# Side-chain swaps in a nanobody against ComR

ComR is a transcriptional repressor of the helix-turn-helix type. The site considered here spans several of its helices and its N-terminal tail, and mixes hydrophobic surface with charged side chains.

Target sequence: MPRPPSYDRDTALSKAVSLFWLKGYHGSSMKQIEQALDMRPGSIYATFGSKDGLFSEALANYAEQGGADLSEHMASYDSIVEGLQAYLRKIAGSCADVDCAPARACLIVKTLLEASNTNQALYSQAQSVLAAIETSFAELLESAKNQGEIAAKTDCRRLARLIQSQIMGLRSMAERNLSAAELEQLGDDMAAILEAYKAQN

Starting nanobody: QWQLVESGGGLVQAGGSLRLSCTASGFGAIFAPKGWYRQTAGNEREWVAFIRLGGATNYADSVKGRFTISRDNAKNTVYLQMNSLKPEDTAVYYCAAYNRRLGSVKTYWGQGTPVTVSS

Predicted starting complex, target first:
Amino acid sequence: MPRPPSYDRDTALSKAVSLFWLKGYHGSSMKQIEQALDMRPGSIYATFGSKDGLFSEALANYAEQGGADLSEHMASYDSIVEGLQAYLRKIAGSCADVDCAPARACLIVKTLLEASNTNQALYSQAQSVLAAIETSFAELLESAKNQGEIAAKTDCRRLARLIQSQIMGLRSMAERNLSAAELEQLGDDMAAILEAYKAQN
Amino acid sequence: QWQLVESGGGLVQAGGSLRLSCTASGFGAIFAPKGWYRQTAGNEREWVAFIRLGGATNYADSVKGRFTISRDNAKNTVYLQMNSLKPEDTAVYYCAAYNRRLGSVKTYWGQGTPVTVSS
């Protein structure tokens, strides 16, 4: 089946995500963008329309990858609650120093905070993505409730917000000088909170 | 495993309007880029419109200015507003969702919703 034309720009968007994650929207000059993407300004504008257009698509690309990663993670668990607990621990573990992420705080949250009083369109986009994440967790928790994993009286939307706040907090705490052991303990403690929601025999 | 369910197709006179809906279900489907395709008898599916999670859109030349794709992330639903319809727009319309992972893409399809534009 044919793919839409905009699909082919993912390499440039991946490079933009890395730059914007590191520098933010306001901290990324067009010169830095040109260098990061290895593209001339004319090509960037022809492809993405504007710096705002590039940033908006980069944010969407980041969120789409994160959602795919979460979906794949959950697919390897029969228990939804166990999958969520493992996800919290995975975030804590992947925030350990050694290699991957140059900045650990979520690009979506960084955007929300940076844009709240400076770029209403980007703020609205970041808010919309975060609302989608809450909805996705709420749907997953409703499935857990219907399967008998969590208490029948659980307010799944409310619990979804709690889980979202745990993930946001854990990623943000990774920006501090915490040791790998301290982050692991935090991840374990956050996972332990979900025990209170498990259904009793 | 994602499911897509289209609705809103039907019979309409040329110059009229229809709004198609595609509701996705399954964990993670809300994050996927989504699109609309259409198919006439004896032909391959034709791409119509594409929308990303953050709202960035793209359209086939044949529908630019007449069709608008949008999404409501709270409802996990994508819409195709079709205005100024022509008999040439008669087709079965399919919703698609793209799962991009590890350098590969899996496409999920709806069952299709038929649209007939009478002259």

Residues are numbered sequentially along each chain, not by an antibody scheme, and CDR1 to CDR3 are the nanobody's binding loops. Nothing here is measured: both structures and outcomes are computed. Each trial makes a swap in the parent sequence, meaning the best design so far, and is compared with it.

Trial 1. Variant F50V shows no predicted change in affinity. In CDR2, Phe50 rests against Pro4 of the target's tail, and the smaller valine does too. Binder residues Phe27 and Leu53 give up some contacts, but the aromatic ring seems dispensable. The parent sequence stays.

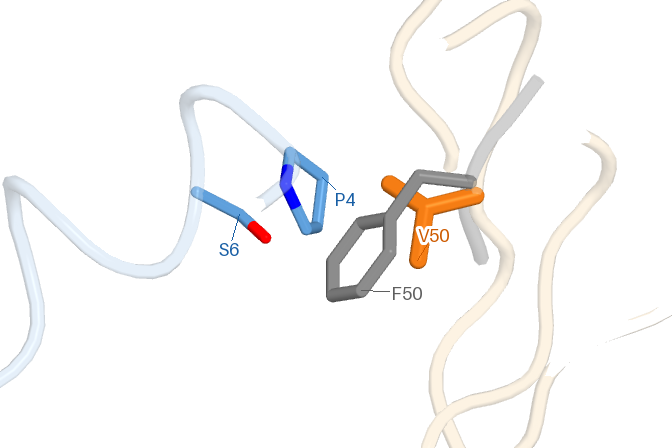
F50V beside target Pro4 and Ser6, with the old side chain in gray, the new one in orange and target residues in blue. Only one of the repeated predictions is pictured each time, with dashes for its possible hydrogen bonds; only those that persist from model to model count as bonds in the text.

Trial 2. Predicted affinity after F50H stands level with that of the parent sequence. The more polar histidine has no stable contact with target Pro4, and binder Tyr37 loses its hydrogen bond to the backbone of target Pro2. These tail contacts appear to count for little, and Phe50 remains.

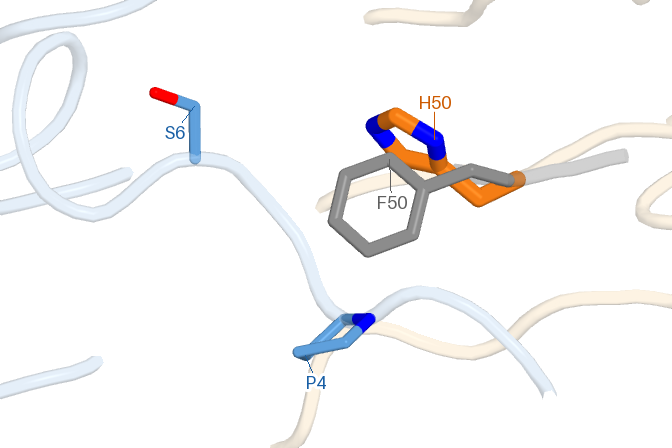
F50H, shown with target Pro4 and Ser6.

Trial 3. The binder bearing P33H is predicted to underperform the parent sequence. Pro33 in CDR1 lies against target Glu64. With histidine there, the binder cannot be placed reliably on ComR, so there are no new contacts to interpret. The swap is dropped.

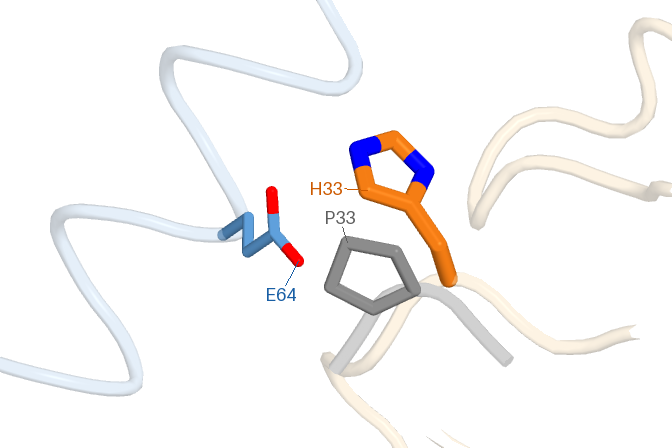
P33H, shown with target Glu64.

Trial 4. Variant G28A brings no computed change in affinity. Gly28 in CDR1 only grazes target Ser71 and Ser136, while alanine, with its added methyl group, reaches target Gly67. Binder Phe31 gains contact with target Ala132 as binder Leu53 loses target Ala63, so the changes may cancel. The swap is not carried forward.

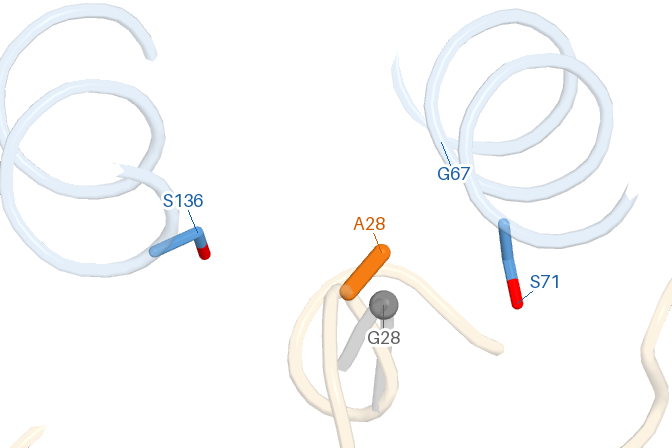
G28A among target Gly67, Ser71 and Ser136.

Trial 5. Modelled affinity after P33N falls below that of the parent sequence. As with histidine, a proline resting on target Glu64 gives way to a complex too uncertain to read. Since both replacements do poorly, proline's rigid ring may help shape CDR1, though the contacts cannot show this. Pro33 stays.

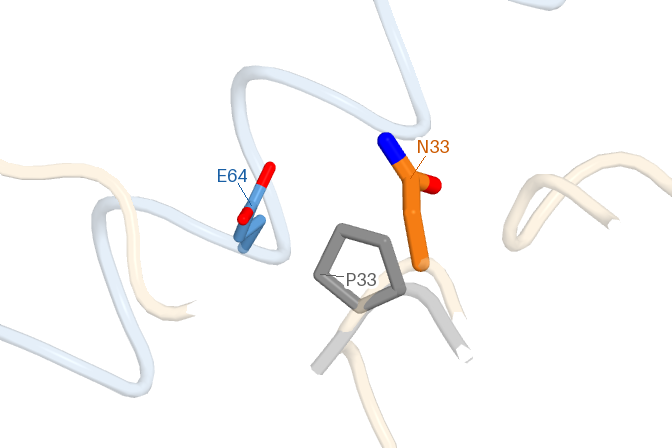
P33N, shown with target Glu64.

Trial 6. The binder bearing N58F is predicted to outperform the parent sequence. Asn58 in CDR2 merely brushes target Pro5, Ser6 and Arg9, whereas phenylalanine settles against Arg9. An aromatic face suits arginine's long chain and flat, charged tip, which plausibly explains the gain. Binder Trp109 loses contact with target Met1, but N58F joins the parent sequence.

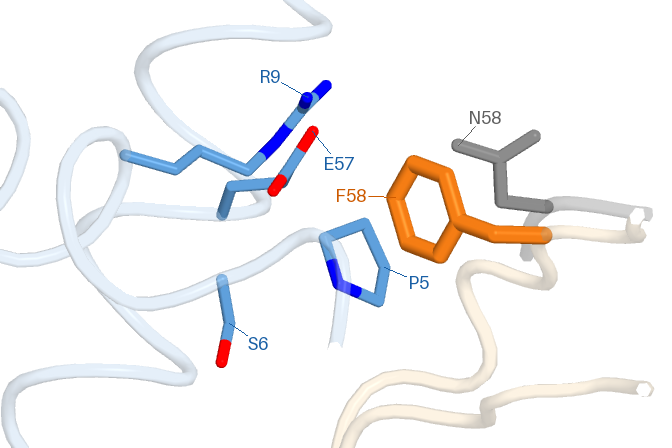
N58F with target Pro5, Ser6, Arg9 and Glu57.

Trial 7. Variant G54L gives a large gain in predicted affinity. With no side chain, Gly54 in CDR2 hardly reaches target Ala60 and Gln125. Leucine nestles against both and against target Leu59 and Val129, probably filling a mostly hydrophobic hollow between helices. Binder Trp109 also regains target Met1. The swap is carried forward.

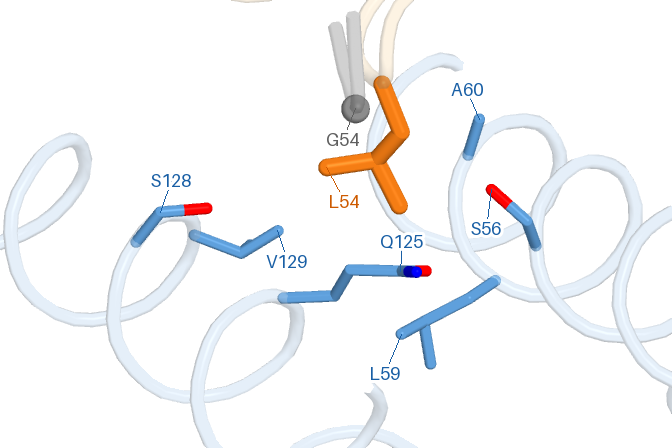
G54L among target Leu59, Ala60, Gln125 and Val129.

Trial 8. Computed affinity after F31L stands above that of the parent sequence. Phe31 in CDR1 touches target Gly67, Ala132, Ile133 and Ser136, and leucine keeps only Ile133. However, the backbone of binder Gly28 now hydrogen-bonds to target Ser136, and binder Ile30 and Arg52 reach target Thr135 and Asn61, respectively. The smaller side chain may let the loop seat better. F31L is kept.

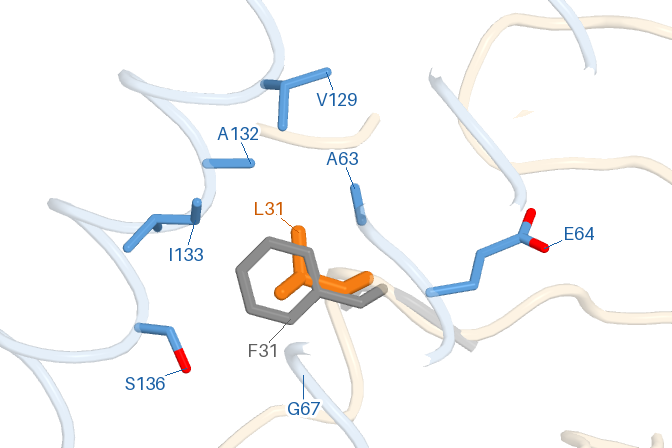
F31L with target Gly67, Ala132, Ile133 and Ser136.

Trial 9. The binder bearing G28A, now alongside F31L+G54L+N58F, is predicted to outperform the parent sequence. Alanine preserves glycine's backbone hydrogen bond to target Ser136 and adds contact with target Gly67. The same swap is neutral in trial 4, so context matters. Perhaps removing the binder's Phe31 ring leaves more room for the methyl group, although no trial isolates that link. G28A is carried forward.

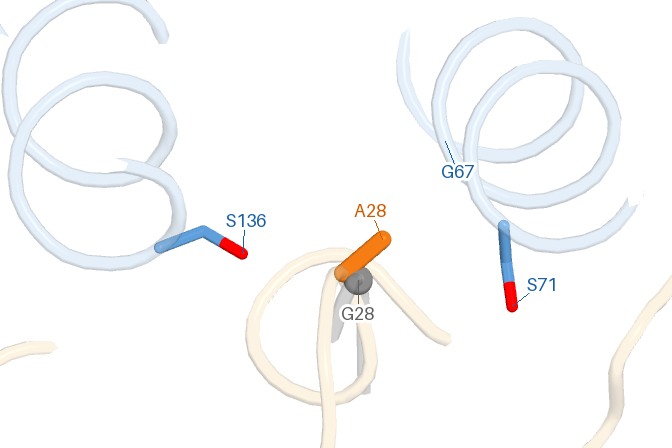
G28A beside target Gly67, Ser71 and Ser136.

Trial 10. Variant L102F leaves predicted affinity essentially unchanged. Leu102 in CDR3 only skims target Ser14 and Gln65, and phenylalanine finds no lasting partner. Extra hydrophobic bulk probably has nothing to bury at this edge of the interface, and Leu102 stays.

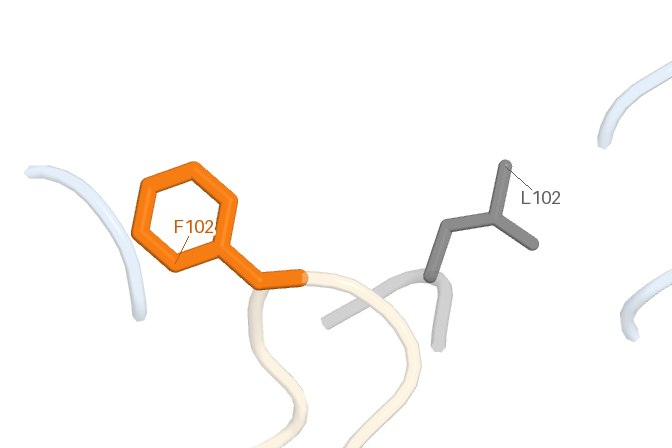
L102F, with the old binder laid onto the new pose and no target residue close enough to draw.

Trial 11. Expected affinity after F58G stands below that of the parent sequence. Glycine removes the CDR2 ring that lies against target Arg9, and framework Trp47 loses contact with target Pro4. Together with trial 6, this suggests that the ring itself contributes, beyond simply replacing asparagine. Phe58 is retained.

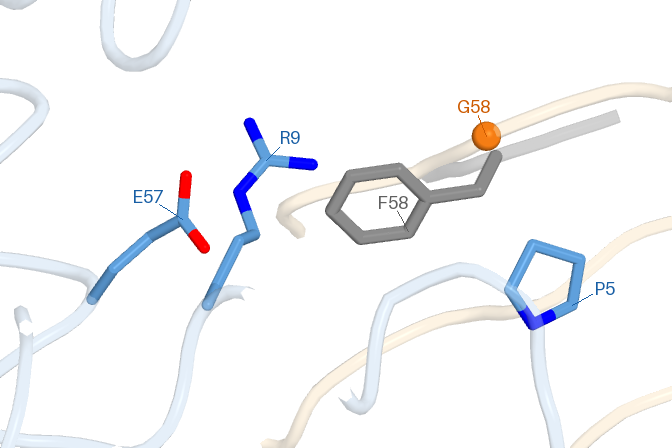
F58G with target Pro5, Arg9 and Glu57.

Trial 12. The binder bearing F27N is predicted to underperform the parent sequence by a wide margin. Phe27 in CDR1 sits among target Leu70, Ser71, Met74, Ser136, Phe137 and Leu140, a largely oily patch. With asparagine the binder shifts, and the new residue touches target Ile80 and hydrogen-bonds to target Gln147 and the backbone of Tyr77 and Asp78. Binder Ala28 loses its hold on target Gly67 and Ser136. The new polar contacts apparently cannot replace a buried ring, and the swap is dropped.

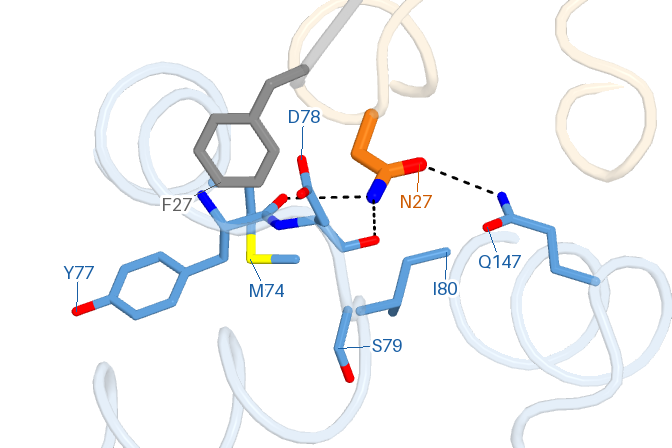
F27N, with the old binder laid onto the new pose, near target Met74, Tyr77, Asp78, Ile80 and Gln147.

Trial 13. Variant L53I shows a loss in predicted affinity. At this CDR2 position, both residues touch target Ala60 and Glu64 and make a backbone hydrogen bond to Glu64, but only leucine reaches target Val129. Binder Phe27 and Ile30 also lose target Ser71 and Thr135, respectively. Isoleucine branches closer to the backbone, so shape is the likely cause. Leu53 stays.

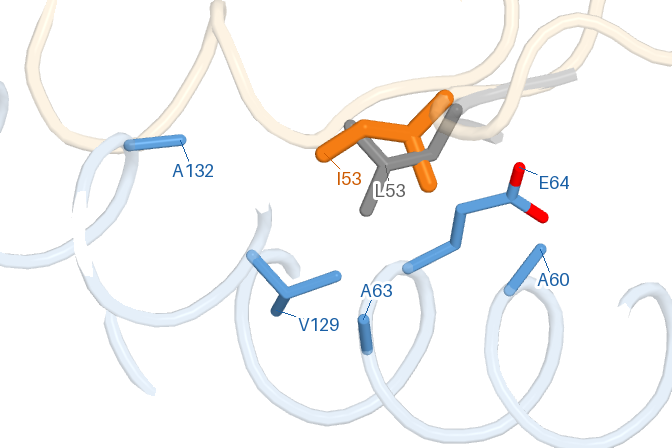
L53I among target Ala60, Glu64 and Val129.

Trial 14. Modelled affinity after R101K is level with that of the parent sequence. Arg101 in CDR3 lies along target Ala68 and Glu72 and forms a salt bridge with target Asp69. Lysine pairs with Glu72 instead, suggesting that either positive side chain suits this acidic stretch. Arg101 remains.

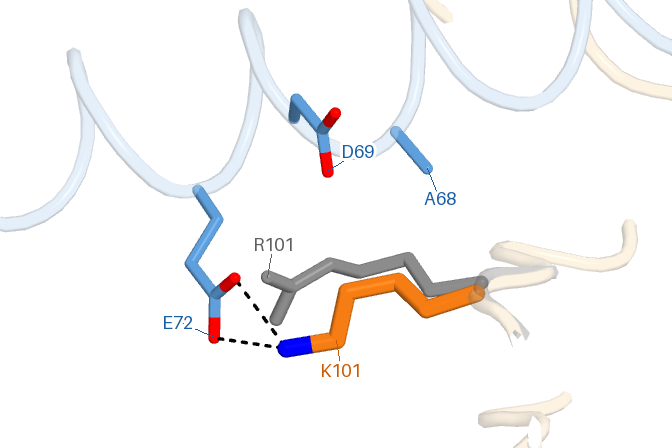
R101K with target Ala68, Asp69 and Glu72.

Trial 15. The binder bearing Y98E is predicted to perform like the parent sequence. Tyr98 in CDR3 leans on target Pro4, which glutamate scarcely reaches, while binder Trp47 picks up target Arg3. As at binder position 50, an individual contact with Pro4 seems expendable. The swap is not kept.

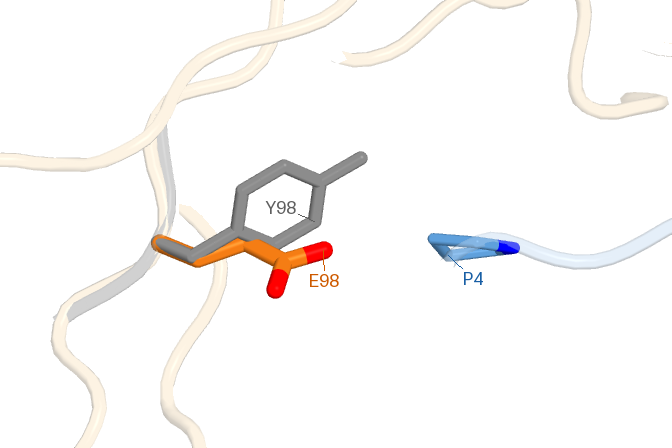
Y98E beside target Pro4.

Trial 16. Variant R52T brings a computed loss in affinity. Arg52 in CDR2 forms salt bridges with target Asp10 and Glu64 and touches target Glu57, despite the like charge of target Arg9 nearby. Short, neutral threonine makes only glancing contact with target Ala60 and Glu64, and binder Ala28 loses target Gly67 and Ser136. Both reach and charge probably matter, and Arg52 stays.

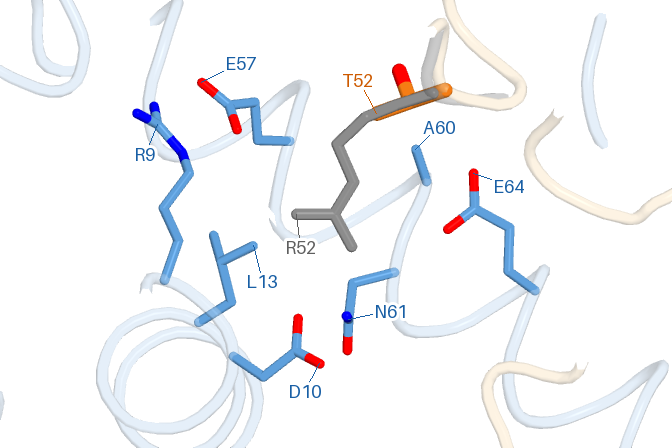
R52T with target Arg9, Asp10, Glu57, Ala60 and Glu64.

The highest-ranked design in the series carries G28A+F31L+G54L+N58F. It has a confidently modelled interface and is predicted to bind far better than the starting nanobody.

Final sequence: QWQLVESGGGLVQAGGSLRLSCTASGFAAILAPKGWYRQTAGNEREWVAFIRLLGATFYADSVKGRFTISRDNAKNTVYLQMNSLKPEDTAVYYCAAYNRRLGSVKTYWGQGTPVTVSS

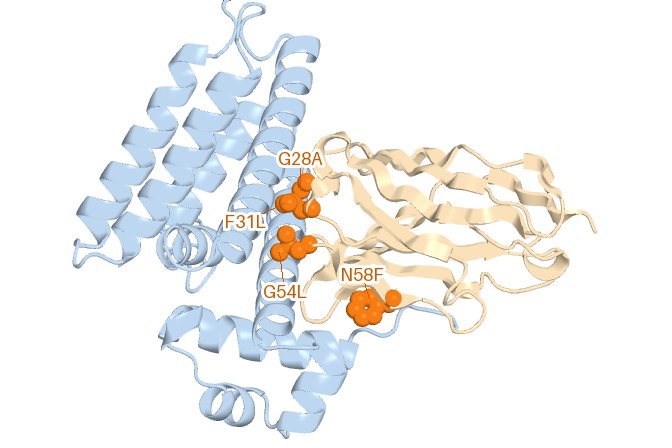
The whole final complex, with the target in pale blue, the binder in pale orange and side chains that differ from the start as orange spheres.

Against ComR, the predictions favor a binder whose CDR1 and CDR2 fit hydrophobic side chains closely onto the helices. The largest effects belong to binder Phe27, on the patch around target Leu70, Met74 and Leu140, and binder Leu54, between target Leu59 and Val129. Shape counts too: the binder does better with leucine than isoleucine at 53, with leucine than phenylalanine at 31 and, with the other retained swaps present, with alanine than glycine at 28.

Around that core, the predictions favor an aromatic ring at binder position 58 against target Arg9, and a long, positive side chain at 52 for target Asp10 and Glu64. Binder position 101 accepts arginine or lysine, while 50, 98 and 102 tolerate the swaps tried. The changes they disfavor in the binder are replacing Pro33, putting a small polar residue at 27, and trimming back the side chains at 52, 54 or 58.